The target is a GIY-YIG domain-containing protein from Fusobacterium. Its binding site spans helices, strands and loops, mixing basic side chains with aromatic and other nonpolar surfaces.

Target sequence: MDYYVYIIRCKDNSLYTGITTDVERRYKEHKQGTGAKYTKSKGVLKIEIIFKCNGRGEASKIEYYIKKMTKDQKERELNEIKGFKTLILRDLGIIVE

The starting binder is an antibody Fv: VH: QVQLQESGPGLVKPSETLSLTCTVSGFSLSFYFIHWVRQAPGKGLEWLGVIELGGGADYNTPFTSRLTISVDTSKNQFSLKLSSVTAADTAVYYCARESSSDFDHWGQGTLVTVSS VL: EIVLTQSPDFQSVTPKEKVTITCRASQSVIYLLHWYQQKPDQSPKLLIKHVSQLQSGIPSRFSGSGSGTDFTLTINSLEAEDAATYYCQQATSSLYTFGQGTKLEIK

The predicted pose of the binder on its target:
């Protein structure tokens, strides 16, 4: 089953990372304020990136890896997505789409 | 307040179907992954499967032919059905909410005994 | 399937002692390893997530460490209420598994 790791830009310029099997549904819930407490309180601006991966284990590894990154590290990787995917492959051994 | 509560029959006959529900409150059930975990008397924890609304369920390998996990958003409920039960299926059944691959909230559990 | 093997299965301990419980994985689980406490007739309770991150509300005498395949739960200065069964759990595989449990009893 396909799983997705996504990063949302909040209105206060902060970043939120999550996983789902259905990005469209999950993003709608974030926008409506019915999702996570964090995005409800901060407000949603846009999706910055979506990574498609294989299975729940890969998604969980990528989510935790991203959550450990500092804000500056995340901003650098979001500015060059090929580099971000390469970093995930290098450090986790996971190929994302 | 995040809450999960399992309910269902305490006794099920061999070869029949075990049916349980997990009623949730204090969070959006369409946003979180919900897991089912069981514990046979005196034994350890056994992961059964997981579901997210609108997605398919993932099942532990031994249960793929007998286990169905589903969700009813109108009732804030998750359901578990385990067919063709035997005495080996006697256990306390838990539902649990995933945070980030960990289970941060658990229901109280409900004992199901499979006995003739 | 990733098998988690805990050691010891059972330990009788004295209050104020340091207690160490190990969890060994059959394959690398990186940082996706969590610890639970279960007291008799209660649901499991999350203690430590992602190897070493203490869950909110858990006393600081609990700590976790390890990497790859070898992980440790440590209780510094055991308290009487820490008598329970402890489980590790991995999430590196899509099929989650638990260790068999370690039961601690007070002498």
């Amino acid at each position: 089953m396909d799983y997705y790791v996504y990063i949302i830009r909040c209105k206060d310029n902060s970043l939120y990372t999550g996983i789902t099997t259905d990005v469209e549904r999950r993003y709608k819930e974030h926008k409506q304020g019915t999702g996570a407490k964090y995005t409800k309180s901060k407000g949603v601006l846009k999706i910055e990136i979506i990574f498609k991966c294989n299975g729940r284990g890969e998604a969980s590894k990528i989510e935790y890896y991203i959550k450990k990154m500092t804000k500056d590290q995340k901003e650098r990787e979001l500015n060059e997505i090929k580099g971000f995917k390469t970093l995930i492959l290098r450090d986790l051994g996971i190929i994302v789409e | 307040q995040v809450q999960l509560q399992e309910s269902g029959p305490g006794l099920v006959k061999p070869s029949e179907t075990l049916s349980l529900t997990c009623t949730v409150s204090g969070f959006s059930l369409s946003f979180y992954f919900i897991h089912w975990v069981r514990q046979a008397p005196g034994k350890g924890l056994e992961w059964l499967g997981v579901i997210e609304l609108g997605g398919g369920a993932d099942y532990n390998t031994p249960f793929t032919s007998r286990l169905t996990i589903s969700v009813d958003t109108s009732k804030n409920q998750f359901s578990l059905k385990l067919s063709s039960v035997t005495a080996a299926d006697t256990a306390v059944y838990y539902c649990a909410r995933e945070s980030s691959s960990d289970f941060d909230h658990w229901g109280q559990g409900t004992l199901v005994t499979v006995s003739s | 399937e990733i098998v988690l093997t805990q050691s010891p299965d059972f330990q009788s301990v004295t209050p104020k002692e340091k207690v160490t419980i190990t969890c060994r994985a059959s394959q690398s689980v990186i940082y996706l390893l969590h610890w639970y406490q279960q007291k008799p007739d209660q649901s499991p309770k999350l203690l430590i997530k992602h190897v070493s991150q203490l869950q909110s509300g858990i006393p600081s005498r609990f700590s976790g460490s390890g990497s790859g395949t070898d992980f440790t739960l440590t209780i510094n200065s055991l308290e009487a209420e820490d008598a329970a069964t402890y489980y590790c759990q991995q999430a590196t595989s899509s099929l989650y598994t638990f260790g068999q449990g370690t039961k601690l009893e007070i002498k």

All structures and outcomes here are model predictions, and none is an experimental measurement. Binder residues are marked heavy or light and numbered sequentially along each chain; unmarked residues belong to the target. Each variant is made from and compared with the current lead, initially the starting Fv.

The first variant changes heavy phenylalanine 33 to leucine and heavy alanine 57 to glycine. The ring rests against Tyr3, Ile19, Thr20, Thr21 and Arg56, while the alanine grazes Met1. Predicted affinity falls sharply, and no reliable pose emerges. Leucine may cover this broad patch poorly, though glycine could also loosen its loop.

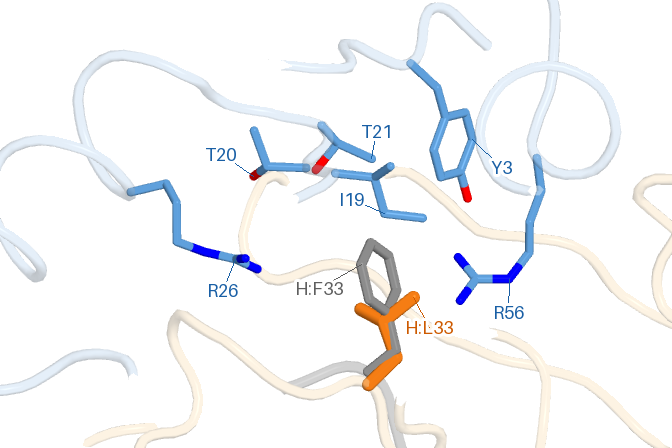
Heavy phenylalanine 33 (gray) to leucine (orange), overlaid on the lead's pose, with target Tyr3, Ile19 and Arg56 in blue. Only one of the repeated predictions is pictured each time, with dashes for its possible hydrogen bonds; the text follows the consensus of the predictions, so the two can differ.

Light alanine 91 to isoleucine comes with light threonine 92 to asparagine. The alanine brushes Gly57 and Ser60, and the threonine leans on Lys61. Computed binding goes down steeply. The complex is uncertain, but a branched side chain may not fit so near the helix.

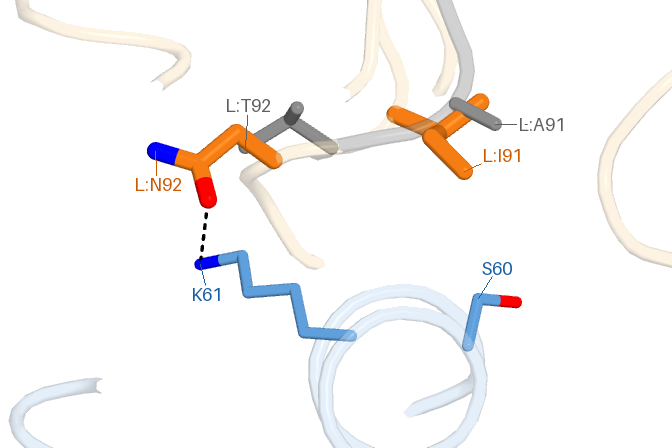
Light alanine 91 to isoleucine and threonine 92 to asparagine, beside Ser60 and Lys61.

Next are heavy serine 30 to isoleucine and heavy glycine 54 to glutamate. The serine hydrogen-bonds to Glu29, and the glycine just reaches Arg25. Predicted affinity falls a long way, leaving no dependable pose. Isoleucine cannot supply the serine's hydrogen bond, and the other loop may need glycine's small size.

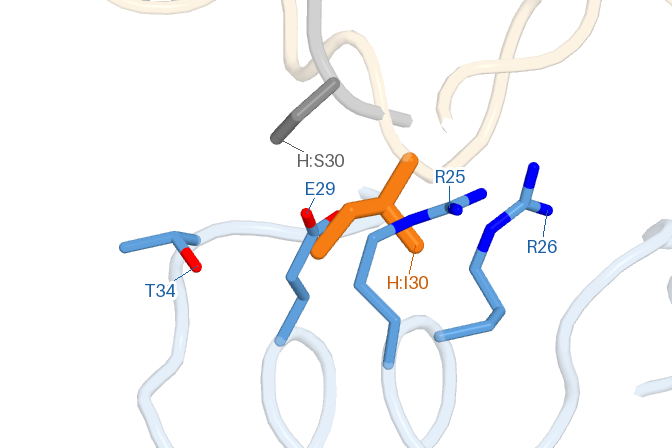
Heavy serine 30 to isoleucine, overlaid on the lead's pose near Glu29.

Heavy serine 30 to asparagine and light threonine 92 to alanine alter the partners of Glu29 and Lys61, respectively. Computed binding holds about level. Asparagine keeps the bond to Glu29 and adds one from its backbone to Arg25, while alanine only skims Gly57 and Lys61. The threonine's packing seems dispensable, unless the effects cancel.

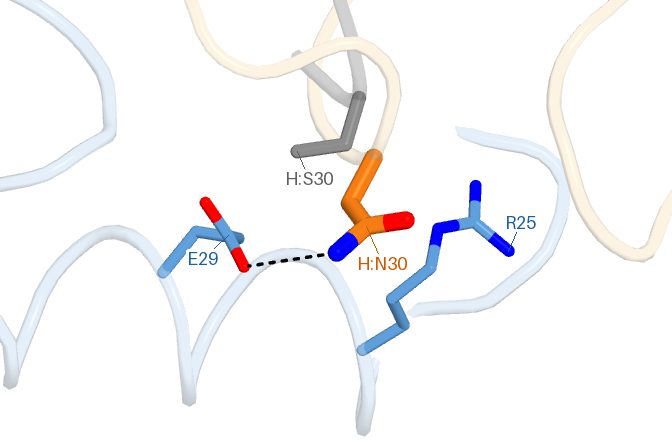
Heavy serine 30 to asparagine, with Arg25 and Glu29.

Another variant takes heavy phenylalanine 31 to tryptophan and heavy phenylalanine 33 to methionine. The first ring lies against Arg26, His30, Gly35 and Ala36, and the second covers the Tyr3 patch. Predicted affinity falls heavily. No trustworthy pose shows why, though flexible methionine may be a poor substitute for a flat ring.

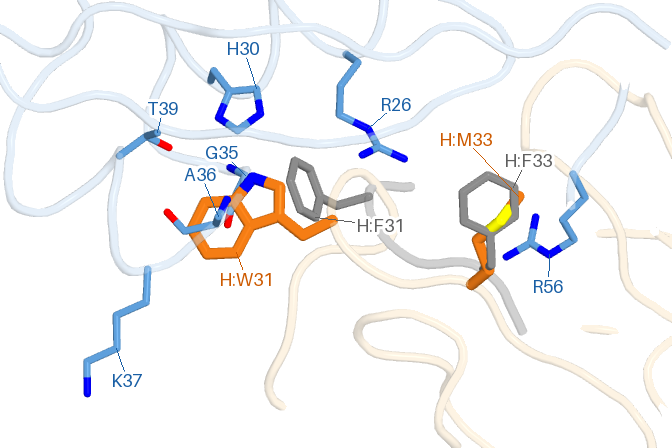
Heavy phenylalanine 31 to tryptophan and phenylalanine 33 to methionine, overlaid on the lead's pose near Arg26, His30 and Arg56.

Heavy phenylalanine 31 to tyrosine and heavy glycine 54 to tyrosine modify the ring against Arg26 and the glancing contact with Arg25. Computed binding goes far down, and the binder cannot be placed reliably. Putting a ring where glycine sits is the more drastic mutation and the likelier cause.

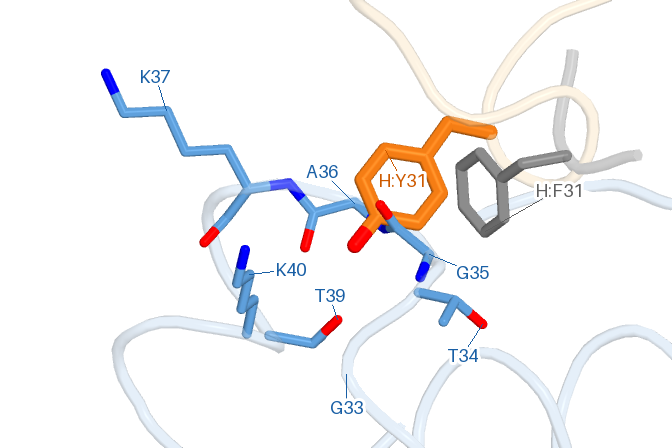
Heavy phenylalanine 31 to tyrosine, overlaid on the lead's pose near Gly35 and Ala36.

Light serine 94 to histidine accompanies light tyrosine 96 to glutamate. The serine hydrogen-bonds to the backbone of Arg56 and Gly57, and the tyrosine bonds to and lies against Arg56. Predicted affinity is essentially unchanged. Histidine makes only faint contact, but glutamate forms a salt bridge with Arg56 and light Tyr31 gains Tyr65, plausibly offsetting the lost bonds.

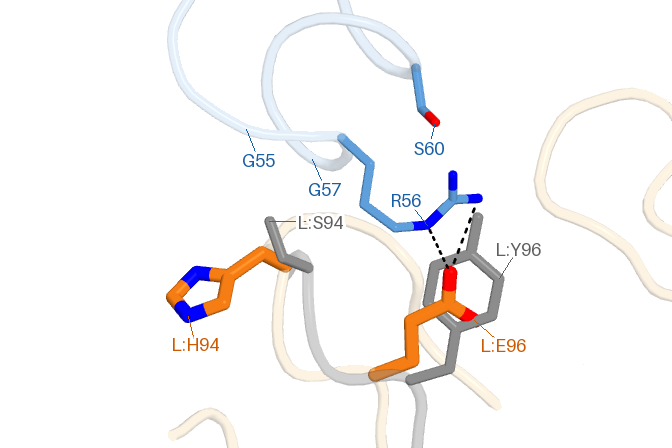
Light serine 94 to histidine and tyrosine 96 to glutamate, with Arg56 and Gly57.

Light alanine 91 to asparagine and light serine 93 to asparagine replace residues that graze Gly57 and, for the alanine, Ser60. Computed binding goes down. The pose is unresolved, but this again suggests little room at light position 91.

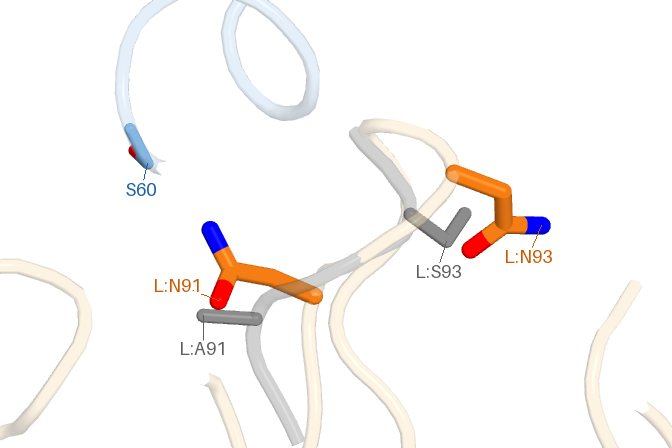
Light alanine 91 and serine 93, each to asparagine, near Ser60.

Heavy serine 28 to asparagine is paired with heavy serine 30 to asparagine. The former serine brushes Glu29 and Thr34, and the latter bonds to Glu29. A large fall in predicted affinity follows, without a credible pose. Since heavy Asn30 is tolerated in an earlier pairing, suspicion rests on heavy Asn28 or the combination.

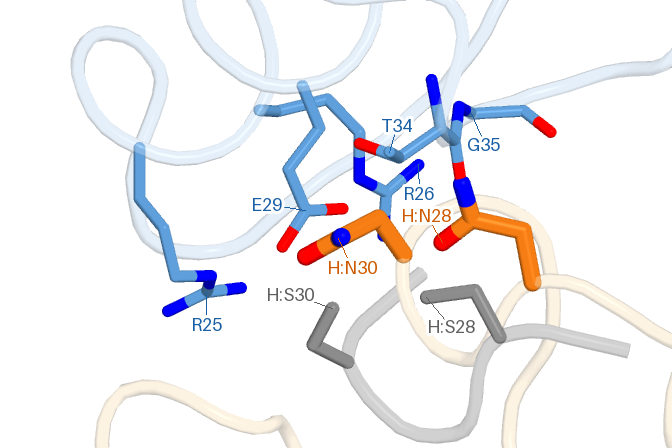
Heavy serines 28 and 30, each to asparagine, overlaid on the lead's pose near Glu29 and Thr34.

Heavy phenylalanine 33 to isoleucine and light tyrosine 96 to phenylalanine change two rings that touch Arg56. Computed binding goes down markedly, and the new contacts cannot be trusted. Losing the tyrosine's hydrogen bond may matter, but the result also fits a need for the heavy-chain ring over Tyr3 and Ile19.

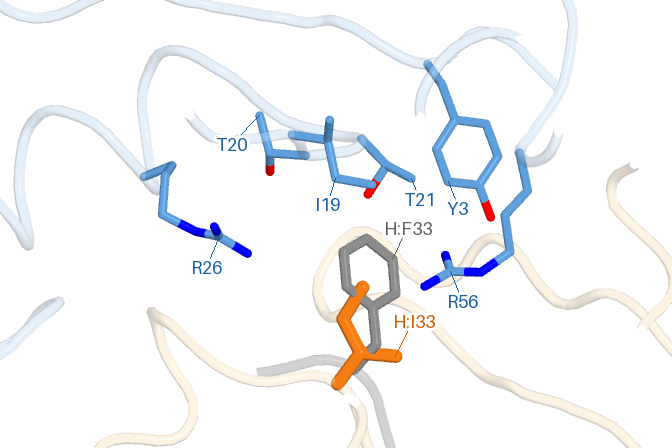
Heavy phenylalanine 33 to isoleucine, overlaid on the lead's pose near Tyr3, Ile19 and Arg56.

The next pair is heavy leucine 53 to valine and light threonine 92 to serine. The leucine's backbone bonds to Arg25, and the threonine rests on Lys61. Predicted affinity rises sharply, making this the current lead. Valine keeps the Arg25 bond, and serine's backbone bonds to Lys61. Heavy Ser30 takes over a backbone bond to Arg26 as heavy Phe31 loses Arg26 and His30, and light Tyr31 gains Tyr65. Smaller side chains may let the loops settle better, though neither mutation can be credited alone.

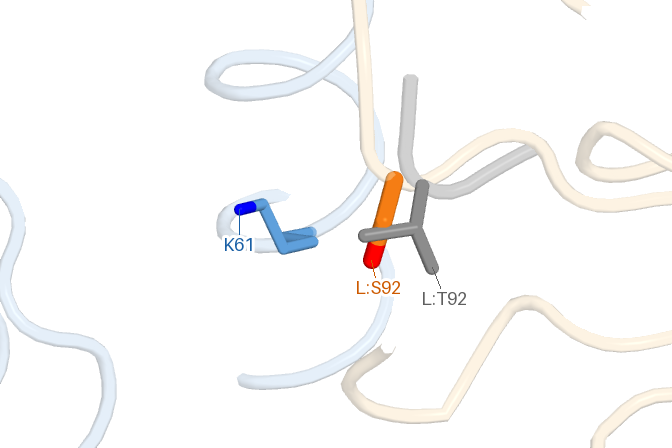
Light threonine 92 to serine, beside Lys61.

Heavy aspartate 58 to glutamate comes with light tyrosine 96 to leucine. The aspartate touches Met1 and hydrogen-bonds to Tyr3, while the tyrosine engages Arg56. Computed binding goes up, and both mutations carry forward. Glutamate keeps the aspartate's contacts and also lies against Tyr3, whereas leucine scarcely reaches Arg56. The acid's extra length may outweigh that loss.

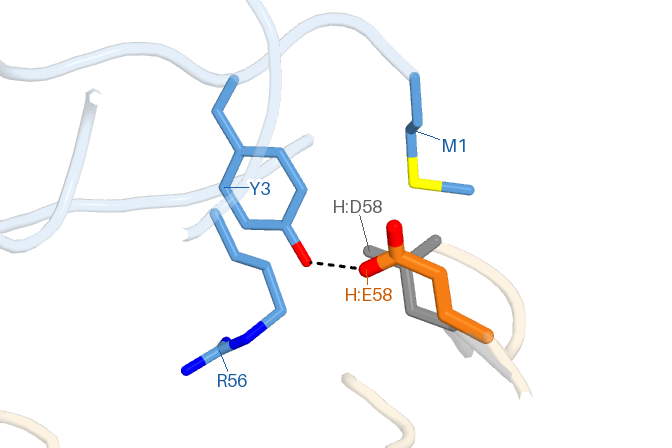
Heavy aspartate 58 to glutamate, with Met1, Tyr3 and Arg56.

Heavy phenylalanine 31 to tyrosine returns, now with light histidine 50 to methionine. In the current lead, the phenylalanine again contacts Arg26 and His30 as well as Gly35 and Ala36, and the histidine meets Tyr64. Predicted affinity hardly moves. Tyrosine lies along Thr34, Gly35 and Ala36, and methionine keeps Tyr64, although light Leu32 loses it. Both mutated positions appear adaptable.

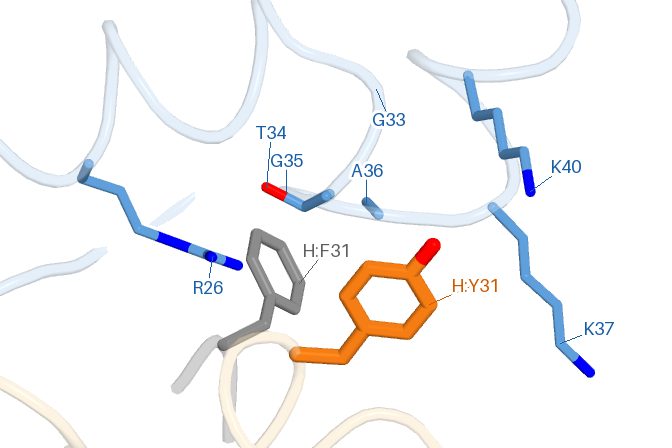
Heavy phenylalanine 31 to tyrosine, with Thr34, Gly35 and Ala36.

Heavy glycine 55 to tyrosine is combined with light leucine 32 to asparagine. The glycine skims Thr21, and the leucine nestles among Ser60, Lys61 and Tyr64. Here computed binding goes down. Tyrosine reaches Met1 and Thr21, but asparagine hardly meets the helix, and heavy Ser30 loses its Arg26 bond. The lost nonpolar packing probably costs more than the new ring supplies.

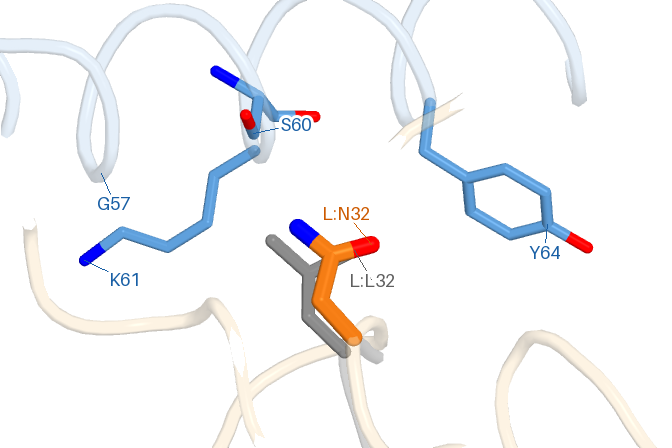
Light leucine 32 to asparagine, with Ser60, Lys61 and Tyr64.

Next come heavy glutamate 52 to glutamine and light tyrosine 31 to valine. The glutamate forms salt bridges with Arg25 and Arg26 and hydrogen bonds with Thr20 and Thr21; the tyrosine spans Tyr64, Tyr65, Lys68 and Leu92. Predicted affinity falls steeply. Glutamine retains the hydrogen bonds but has no charge for the arginines, and valine reaches only Tyr64. Either loss could account for the result.

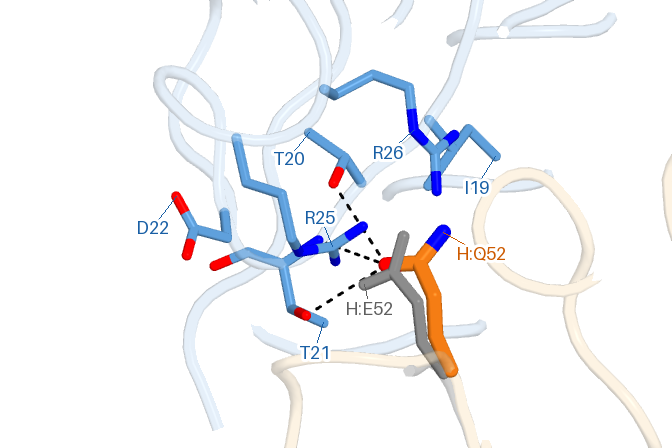
Heavy glutamate 52 to glutamine, with Thr20, Thr21, Arg25 and Arg26.

Heavy phenylalanine 31 to isoleucine and heavy glycine 55 to serine replace the ring by Arg26 and His30 and the glycine near Thr21. Computed binding stays much the same. Isoleucine keeps the ring's partners except His30, serine hydrogen-bonds to Thr21, and heavy Ser30 loses its Arg26 bond. Small gains and losses seem to balance.

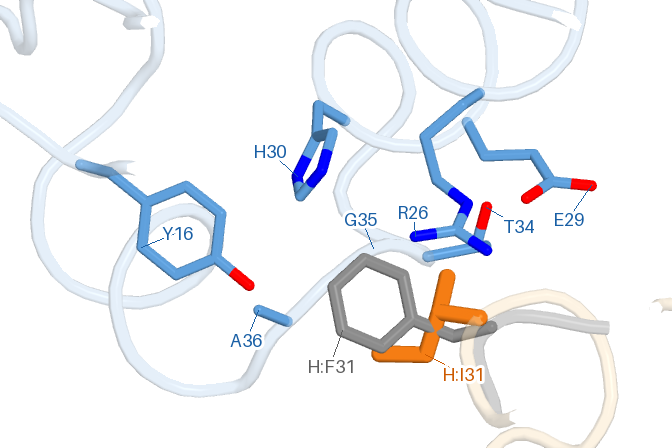
Heavy phenylalanine 31 to isoleucine, with Arg26, His30 and Ala36.

Heavy serine 28 to aspartate joins heavy phenylalanine 33 to leucine. In the current lead, the serine bonds to the Thr34 backbone and the ring sits on Tyr3 and Ile19. Predicted affinity falls. Both new residues make only marginal contact, heavy Glu58 leaves Tyr3 for Arg56, and heavy Glu98 loses its salt bridge to that arginine. The ring may help organize its neighbors, though the lost Thr34 bond could also count.

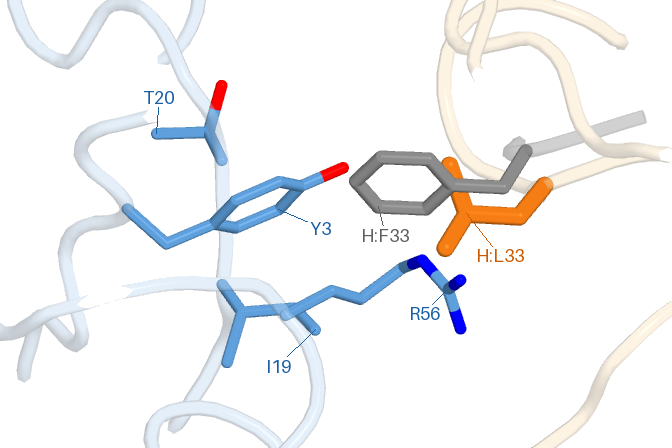
Heavy phenylalanine 33 to leucine, with Tyr3, Ile19 and Arg56.

Heavy phenylalanine 31 to aspartate is paired with light glutamine 53 to glutamate. The ring contacts Arg26, His30, Gly35 and Ala36, and the glutamine hydrogen-bonds to Tyr64. Computed binding goes up, and the variant becomes the current lead. Aspartate forms a salt bridge with Arg26 and still touches Ala36, while glutamate keeps the Tyr64 bond. Added negative charge plausibly suits this basic site, though the two contributions cannot be separated.

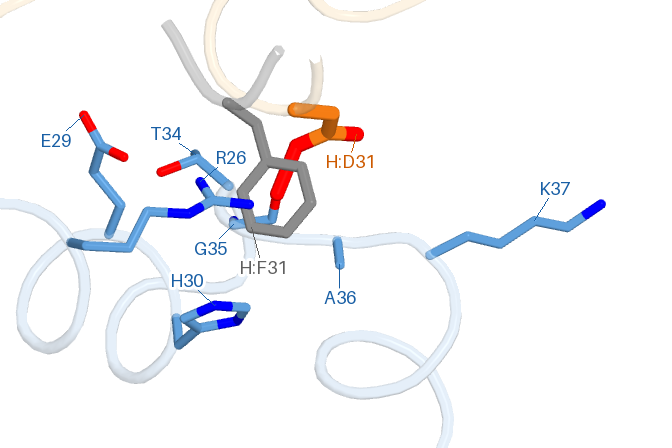
Heavy phenylalanine 31 to aspartate, with Arg26 and Ala36.

That variant is the best overall, with predicted affinity far above the start. It carries heavy Asp31, Val53 and Glu58, and light Glu53, Ser92 and Leu96, and its interface is modelled with confidence.

Final sequence: VH: QVQLQESGPGLVKPSETLSLTCTVSGFSLSDYFIHWVRQAPGKGLEWLGVIEVGGGAEYNTPFTSRLTISVDTSKNQFSLKLSSVTAADTAVYYCARESSSDFDHWGQGTLVTVSS VL: EIVLTQSPDFQSVTPKEKVTITCRASQSVIYLLHWYQQKPDQSPKLLIKHVSELQSGIPSRFSGSGSGTDFTLTINSLEAEDAATYYCQQASSSLLTFGQGTKLEIK

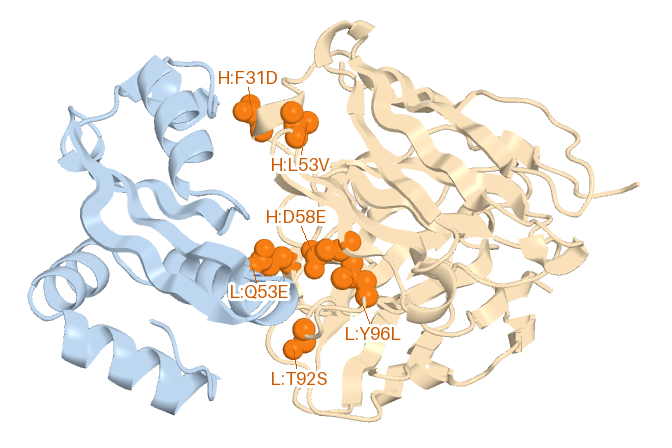
The final complex, with the target pale blue, the binder pale orange and side chains that differ from the start as orange spheres.

The predictions favor acids facing the target's arginines: heavy Asp31 at Arg26, heavy Glu52 at Arg25 and heavy Glu98 at Arg56. Heavy Glu52 also hydrogen-bonds to Thr20 and Thr21, and heavy Glu58 has the length to lie against Tyr3 while bonding to it. For packing, they favor an aromatic ring at heavy 33 over Tyr3 and Ile19, with a large ring at light 31 and a nonpolar side chain at light 32 along the Tyr64 helix. Compact residues suit heavy 53 and light 92, while heavy 31 and light 96 accept varied chemistry.

Because the mutations come in pairs, these preferences are inferences. The predictions argue against removing the ring at heavy 33 or light 31, neutralizing heavy 52, making light 32 polar, or enlarging the small residues at heavy 28, heavy 54 and light 91.